# Fitting a nanobody to a PqqD family protein

The target is a PqqD family protein from Nocardioides: MTALARRTSVLHVGDAARVVLLDLDDAAHPPRILTGPAAEIWAAVDGRRSLADVTQEVAEAFGAPVDEVADDVSAFVATLLREGLLQEVA

The starting binder is a nanobody of 113 residues: QVQLVESGGGLVQPGRSLRLSCAASGYPISVFITAWYRQAPGKQRELVASIAFGGRTNYADSVKGRFTISRDNGKNTVYLQMNSLKPEDTAVYYCNVDNGQYWGQGTQVTVSS

A model of the two together, with the target as the first chain:
């Protein structure tokens, strides 16, 4: 099972409505502001949930079937992994 | 910072088709509501089509059955397929993300014989 975690170098301030991210290891990027589904996805990542578990949590938050949101959640998580804001943990 | 670049506009004859593209950078569009708006001279900007988180779409009555909004999350691009174009579709078409927070520069669509 592969869980998703926030990378520890990333400071975050806010909640599931709005969160601001600042990656201390990447001074070249400006702070990122997440709202709506992006903020919900960030809030659902807790170091213990897999992509499937995160998708389920977000689907419940929006009152939507998992199948309707799965591709969109996966695409956003993939971007956060590529940009070093999330990491996979065993 | 989200940047939006529209393309695919042009001059076409009535009954023809165009496909507009909006390439987004800086943030994945999969988690935003994305939309096409249009503005004809002397008129207010109006919603044409939208696609939300989860893929649900909405259309203005004037374009239903002729226009299709879609997106490709892998290319971070939203599209507007415009079929059976009419002179009344003549307008500048704008890509919009996050309920008006981010706008493109617009692309002109002119339908005329």
């Amino acid at each position: 099972m592969t869980a998703l975690a926030r990378r520890t170098s990333v400071l975050h301030v806010g909640d599931a409505a709005r969160v601001v991210l600042l990656d201390l290891d990447d001074a070249a990027h400006p702070p990122r502001i997440l709202t709506g589904p992006a903020a919900e996805i960030w809030a659902a990542v807790d170091g213990r949930r897999s992509l499937a578990d995160v998708t389920q949590e977000v689907a419940e938050a929006f009152g939507a079937p998992v199948d309707e949101v799965a591709d969109d959640v996966s695409a956003f998580v993939a971007t956060l992994l590529r940009e070093g804001l999330l990491q996979e943990v065993a | 910072q989200v940047q939006l670049v529209e393309s695919g506009g042009g001059l076409v004859q009535p009954g023809r088709s165009l496909r507009l593209s909006c390439a987004a950078s800086g943030y994945p569009i999969s988690v935003f509501i994305t939309a096409w708006y249009r503005q004809a001279p002397g008129k207010q900007r109006e919603l044409v089509a939208s696609i939300a988180f989860g893929g649900r779409t909405n259309y203005a009555d004037s374009v239903k059955g002729r226009f299709t909004i879609s997106r490709d999350n892998g290319k971070n691009t939203v599209y507007l397929q415009m079929n059976s174009l009419k002179p009344e579709d003549t307008a500048v078409y704008y890509c919009n993300v996050d309920n008006g927070q981010y706008w493109g520069q617009g692309t002109q669509v002119t339908v005329s014989s």

The site is mostly helical. Target residues P37, A38, I41, V58, F62, V69, V73, A75 and F76 offer nonpolar surface, alongside T79, the loop residue A64 and the acidic E68, D71 and D72. The nanobody approaches with its CDR1 and CDR2 loops, while its framework residues R71 and N73 make a salt bridge and a hydrogen bond, respectively, to target D72.

All structures and binding outcomes here are computed, not measured. Numbering runs sequentially along each chain, with no antibody scheme. Every mutation is in the binder, and each mutant is compared with the running best, initially the starting design.

## 1. Y27->P

In CDR1, Y27 rests against target L34 and F76. For the Y27->P mutant, predicted affinity falls.

No reliable binding pose emerges. Proline removes the aromatic ring and restricts the backbone just ahead of another proline, P28, so it may distort the loop.

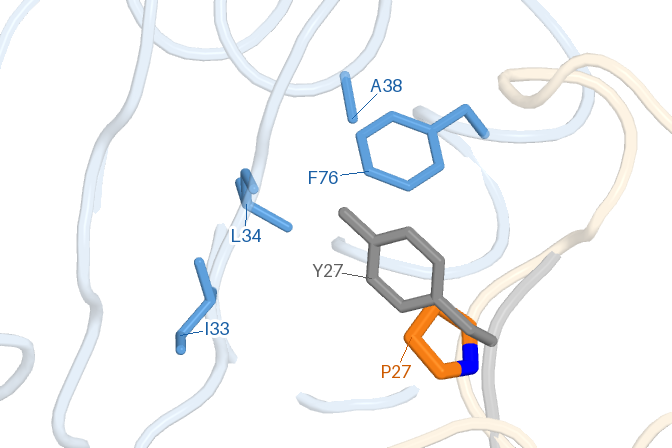
Y27->P near target I33, L34, A38 and F76, with the old side chain gray, the new one orange and target residues blue. Only one of the repeated predictions is pictured each time, with dashes for its possible hydrogen bonds; some don't hold up in repeat predictions, and the text doesn't count them.

## 2. D98->N

D98, in CDR3, only grazes target T35. Should D98->N be adopted, the target is expected to be held about as tightly.

The asparagine finds no lasting partner, and a charge this peripheral seems to matter little. The starting design stays.

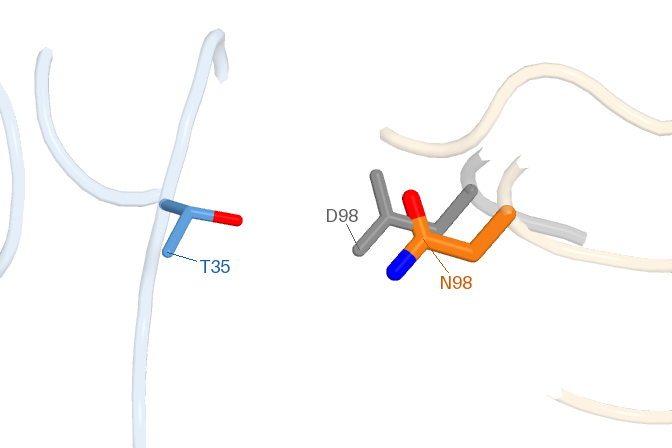
D98->N beside target T35.

## 3. F53->P

F53, in CDR2, sits in a pocket formed by target P37, V58, F62, V69, D72 and V73. F53->P is likely a large setback for predicted binding.

The mutant has no convincing pose. Proline's small ring probably leaves this mostly hydrophobic pocket unfilled, and it may also bend the loop.

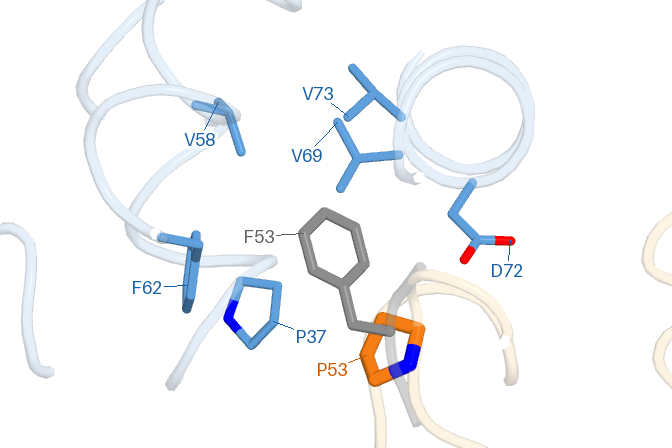
F53->P, laid onto the earlier design's pose, with target P37, V58, F62, V69, D72 and V73.

## 4. G55->Q

G55, also in CDR2, lightly brushes target E68 and D72. Seemingly, the G55->Q mutant's predicted affinity is higher, and it becomes the running best.

The backbone of Q55 hydrogen bonds to target D72. Meanwhile, binder Y27 loses its packing on L34 and F76, and binder P28 lets go of T79. Since the new bond comes from the main chain, glutamine may help by steadying a loop that glycine left flexible.

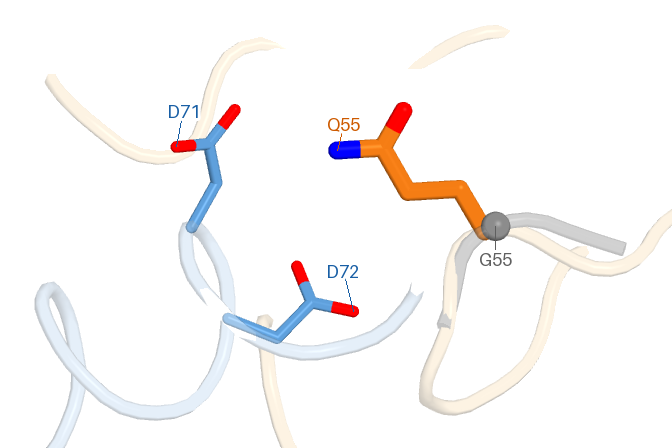
G55->Q near target D71 and D72.

## 5. F53->L

Here leucine replaces the ring that fills the pocket around target V58, F62 and V73. Modelled engagement of the target by the F53->L mutant wanes.

L53 still meets P37, F62 and V69, but no longer V58, D72 or V73, and the Q55 hydrogen bond disappears. Binder P28, V31 and F32 pick up contacts with target T79, D72 and A38, respectively, without making up the loss. Hydrophobicity alone is apparently not enough for this pocket.

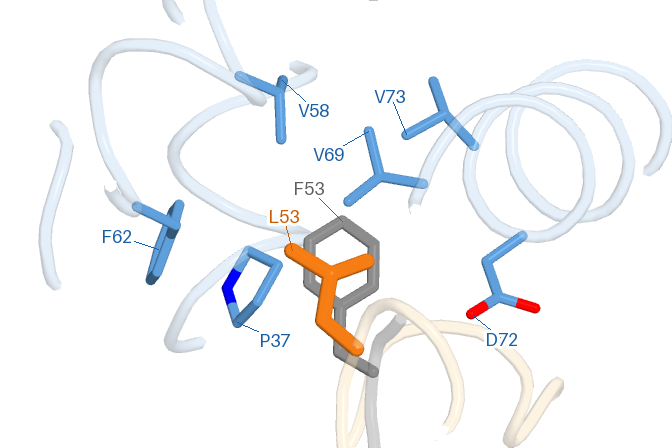
F53->L among target P37, V58, F62, V69, D72 and V73.

## 6. S30->W

In CDR1, S30 lies against target D72 and hydrogen bonds to its backbone. When S30->W is introduced into the running best, predicted binding declines sharply.

The model cannot settle on a pose. Tryptophan's broad, rigid side chain may be too much to fit against the target helix.

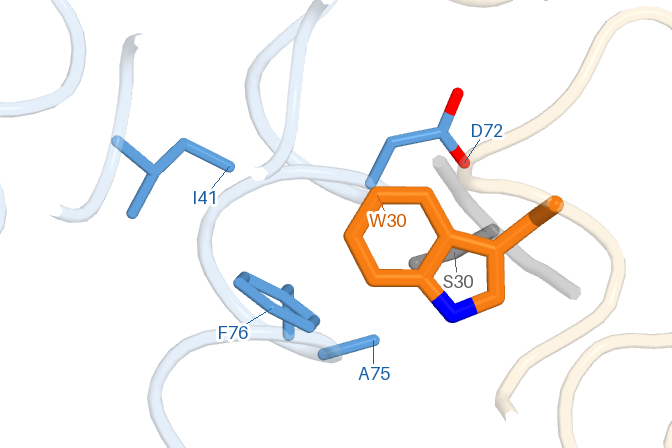
S30->W near target I41, D72, A75 and F76.

## 7. R56->D

R56, in CDR2, forms a salt bridge with target E68. For the R56->D mutant, computed affinity drops.

D56 keeps no steady contact, and the Q55 hydrogen bond is lost, though binder N73 gains one to target D71. The likely cause is charge: an attraction to E68 becomes a repulsion.

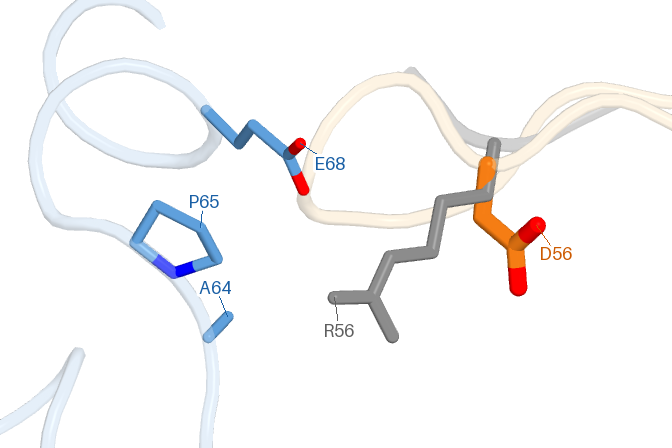
R56->D near target A64, P65 and E68.

## 8. S30->M

This mutation puts methionine in place of the serine that bonds to the backbone of target D72. Should S30->M be adopted, the target is predicted to be held more tightly, so it joins G55->Q in the running best.

The hydrogen bond goes, but M30 lies along D72, A75 and F76. The added nonpolar contact seems to be worth more than the bond. Methionine is slender and flexible, which may let it follow a surface that tryptophan cannot.

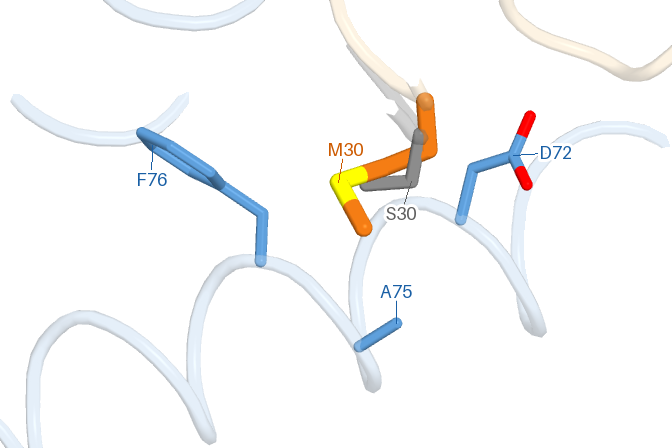
S30->M against target D72, A75 and F76.

## 9. F53->Y and R56->A

F53 occupies the pocket, while R56 leans on target E68 and pairs with its charge. F53->Y with R56->A is likely a major setback for modelled binding.

No dependable pose is found. Tyrosine brings a hydroxyl into largely nonpolar surroundings, and alanine cannot make the salt bridge. Either could hurt, and this mutant cannot separate them.

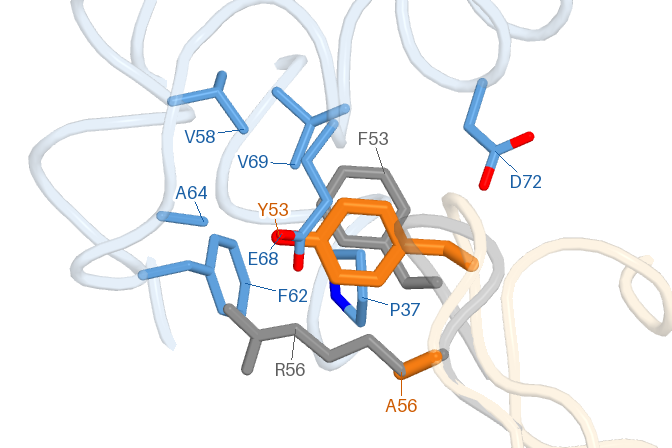
F53->Y and R56->A, laid onto the earlier design's pose, with target P37, V58, F62, A64, E68, V69 and D72.

## 10. Y27->K and F53->W

In the running best, Y27 hydrogen bonds to the backbone of target I33, and F53 holds its usual pocket. Seemingly, predicted affinity with Y27->K and F53->W is far lower.

The binder has no well-defined placement. Lysine trades an aromatic ring for a charge and tryptophan enlarges the pocket residue, but the blame cannot be assigned from this pair alone.

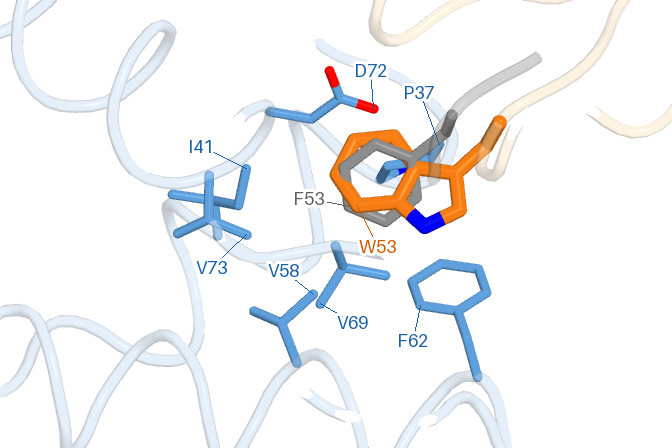
F53->W among target P37, I41, V58, F62, V69, D72 and V73.

## 11. F53->W

Now Y27 is left in place, and only the ring between target P37, F62 and V73 changes. Computed engagement of the target by the F53->W mutant wanes steeply.

Again there is no trustworthy pose. Tryptophan is enough to cause a loss like the previous one, probably by overfilling the pocket. The effect of Y27->K remains unknown.

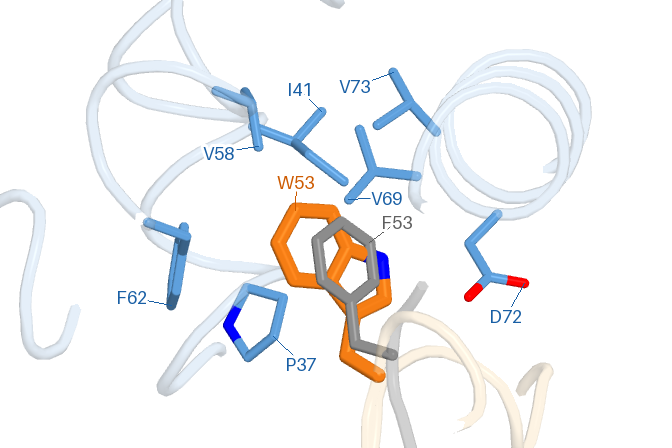
F53->W as a single mutation, with target P37, I41, V58, F62, V69, D72 and V73.

## 12. A52->R

A52, in CDR2, makes only glancing contact with target D72. When A52->R is introduced, predicted binding holds about steady, and the running best is unchanged.

Arginine also just skims D72, forming no salt bridge. A positive charge near an acidic patch presumably helps only if it can reach a partner.

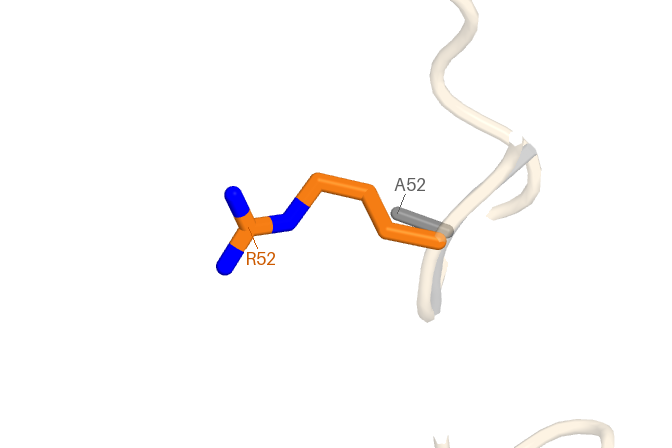
A52->R, with no target residue close enough to be drawn.

## 13. F53->L

Leucine again replaces the pocket phenylalanine, this time in a binder carrying M30. For this F53->L mutant, predicted affinity falls a long way.

Unlike the earlier leucine mutant, it yields no credible pose. The better contact at position 30 apparently cannot make up for an underfilled pocket, though the contacts do not explain why the loss is larger here.

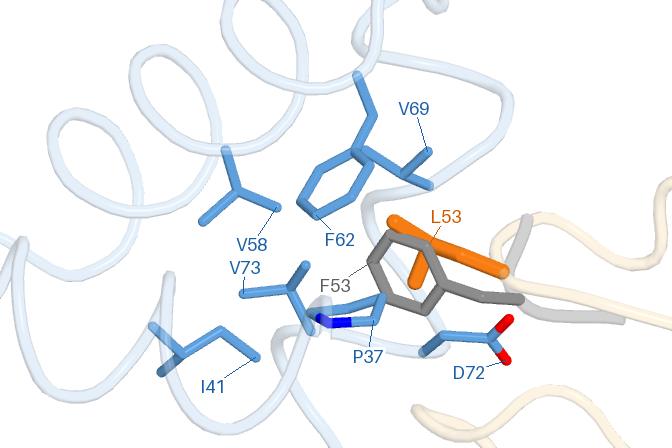
F53->L among target P37, I41, V58, F62, V69, D72 and V73.

## 14. Q55->G

In the current model, Q55 only brushes target D71 and D72. Should Q55->G be adopted, the target is expected to be held more weakly.

Glycine still grazes D72, so the contacts say little about the loss. The result agrees with mutant 4 and fits the idea that glutamine acts through the shape of the loop. Q55 stays.

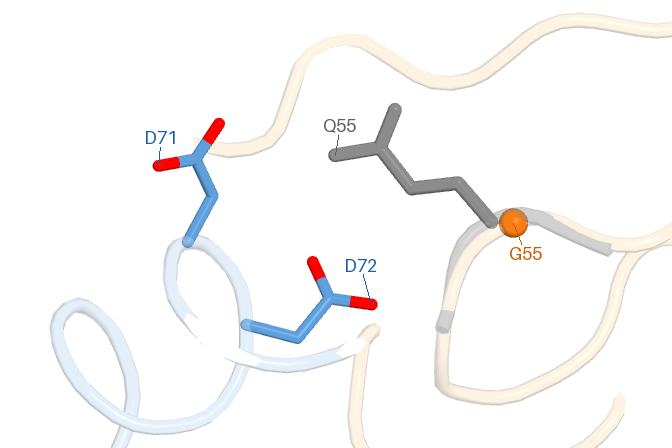
Q55->G near target D71 and D72.

## 15. M30->F and V31->T

M30 covers target D72, A75 and F76, and its CDR1 neighbor V31 nestles against P37, A38 and F76. M30->F with V31->T is likely a severe setback for computed binding.

The pose becomes uncertain. Phenylalanine puts a rigid ring where tryptophan fared poorly, while threonine brings a hydroxyl to a nonpolar patch. Both are plausible causes, and neither is tested alone.

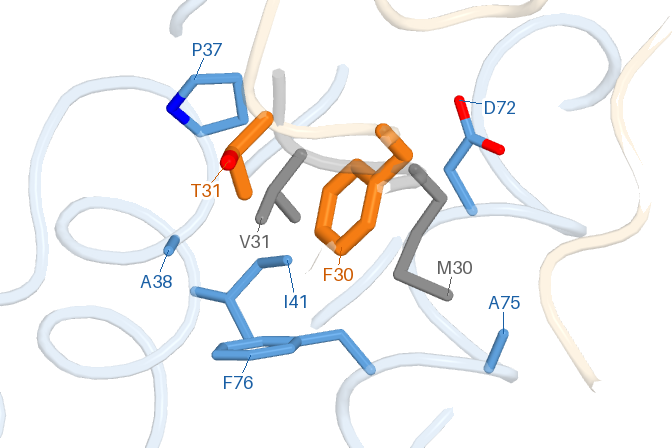
M30->F and V31->T with target P37, A38, I41, D72, A75 and F76.

## 16. M30->S and F53->I

These mutations replace the methionine lying on target D72, A75 and F76 and the phenylalanine in the pocket. Seemingly, modelled affinity with M30->S and F53->I is much lower.

S30 regains its hydrogen bond to the D72 backbone but gives up A75 and F76, and I53 reaches only P37 and V69. Binder V31 and F32 gain packing on D72 and A38, and binder D98 hydrogen bonds to T35. These additions apparently cannot offset the thinner packing at both mutated positions, whose separate shares are unknown.

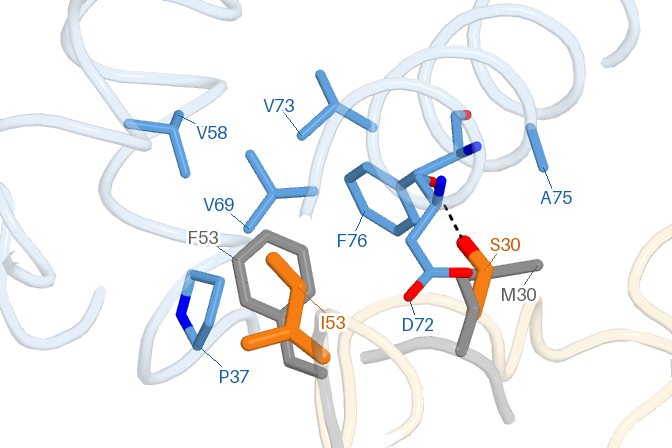
F53->I and M30->S with target P37, V58, V69, D72, V73, A75 and F76.

## 17. F53->M

Methionine takes the place of the ring that touches target P37, V58, F62, V69, D72 and V73. Predicted engagement of the target by the F53->M mutant wanes dramatically.

No stable placement appears. A flexible chain suits position 30, but this pocket seems to need phenylalanine's flat shape and particular size.

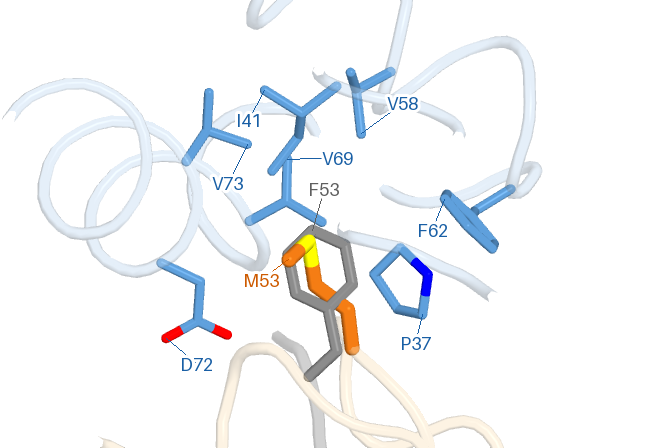
F53->M among target P37, I41, V58, F62, V69, D72 and V73.

## 18. I29->L and F32->N

Neither I29 nor F32, both in CDR1, keeps steady contact with the target. When I29->L and F32->N are introduced, predicted binding improves, and both are carried forward.

The new residues make no lasting contact either, so the interface does not explain the gain. They may adjust how the loop presents M30 and V31, but neither can be credited individually.

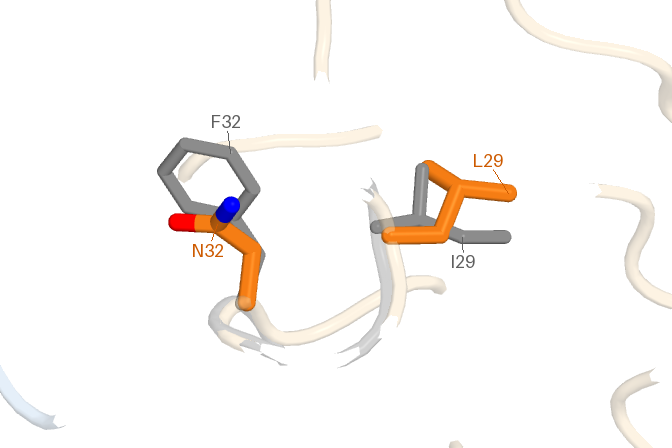
I29->L and F32->N, with no target residue close enough to be drawn.

## What this target wants

Mutant 18 is the best design overall, carrying I29->L, S30->M, F32->N and G55->Q. Its predicted binding is far better than that of the start, and its modelled interface is moderately confident.

The final sequence is: QVQLVESGGGLVQPGRSLRLSCAASGYPLMVNITAWYRQAPGKQRELVASIAFGQRTNYADSVKGRFTISRDNGKNTVYLQMNSLKPEDTAVYYCNVDNGQYWGQGTQVTVSS

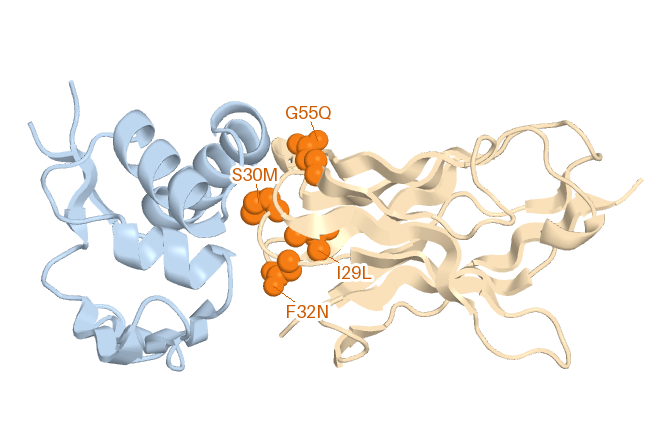
The final complex, with the target pale blue, the binder pale orange and side chains that differ from the start as orange spheres.

Above all, the predictions favor phenylalanine at binder position 53, in the pocket of target P37, V58, F62, V69, D72 and V73. Every mutant that replaces it fares worse. Next to it, they favor a flexible nonpolar side chain at position 30, where methionine joins binder P28 and V31 around target F76.

The polar side of the interface centers on target D72, which bonds to the backbones of binder G54 and Q55 and to framework R71 and N73. Of those, only position 55 is varied, and glutamine is preferred to glycine. A positive R56 complements target E68. L29 and N32 are favored as a pair, while the swaps tried at 52 and 98 make little difference.

The predictions argue against proline at 27, tryptophan at 30, a negative charge at 56, and giving up the fit of F53 for scattered contacts elsewhere.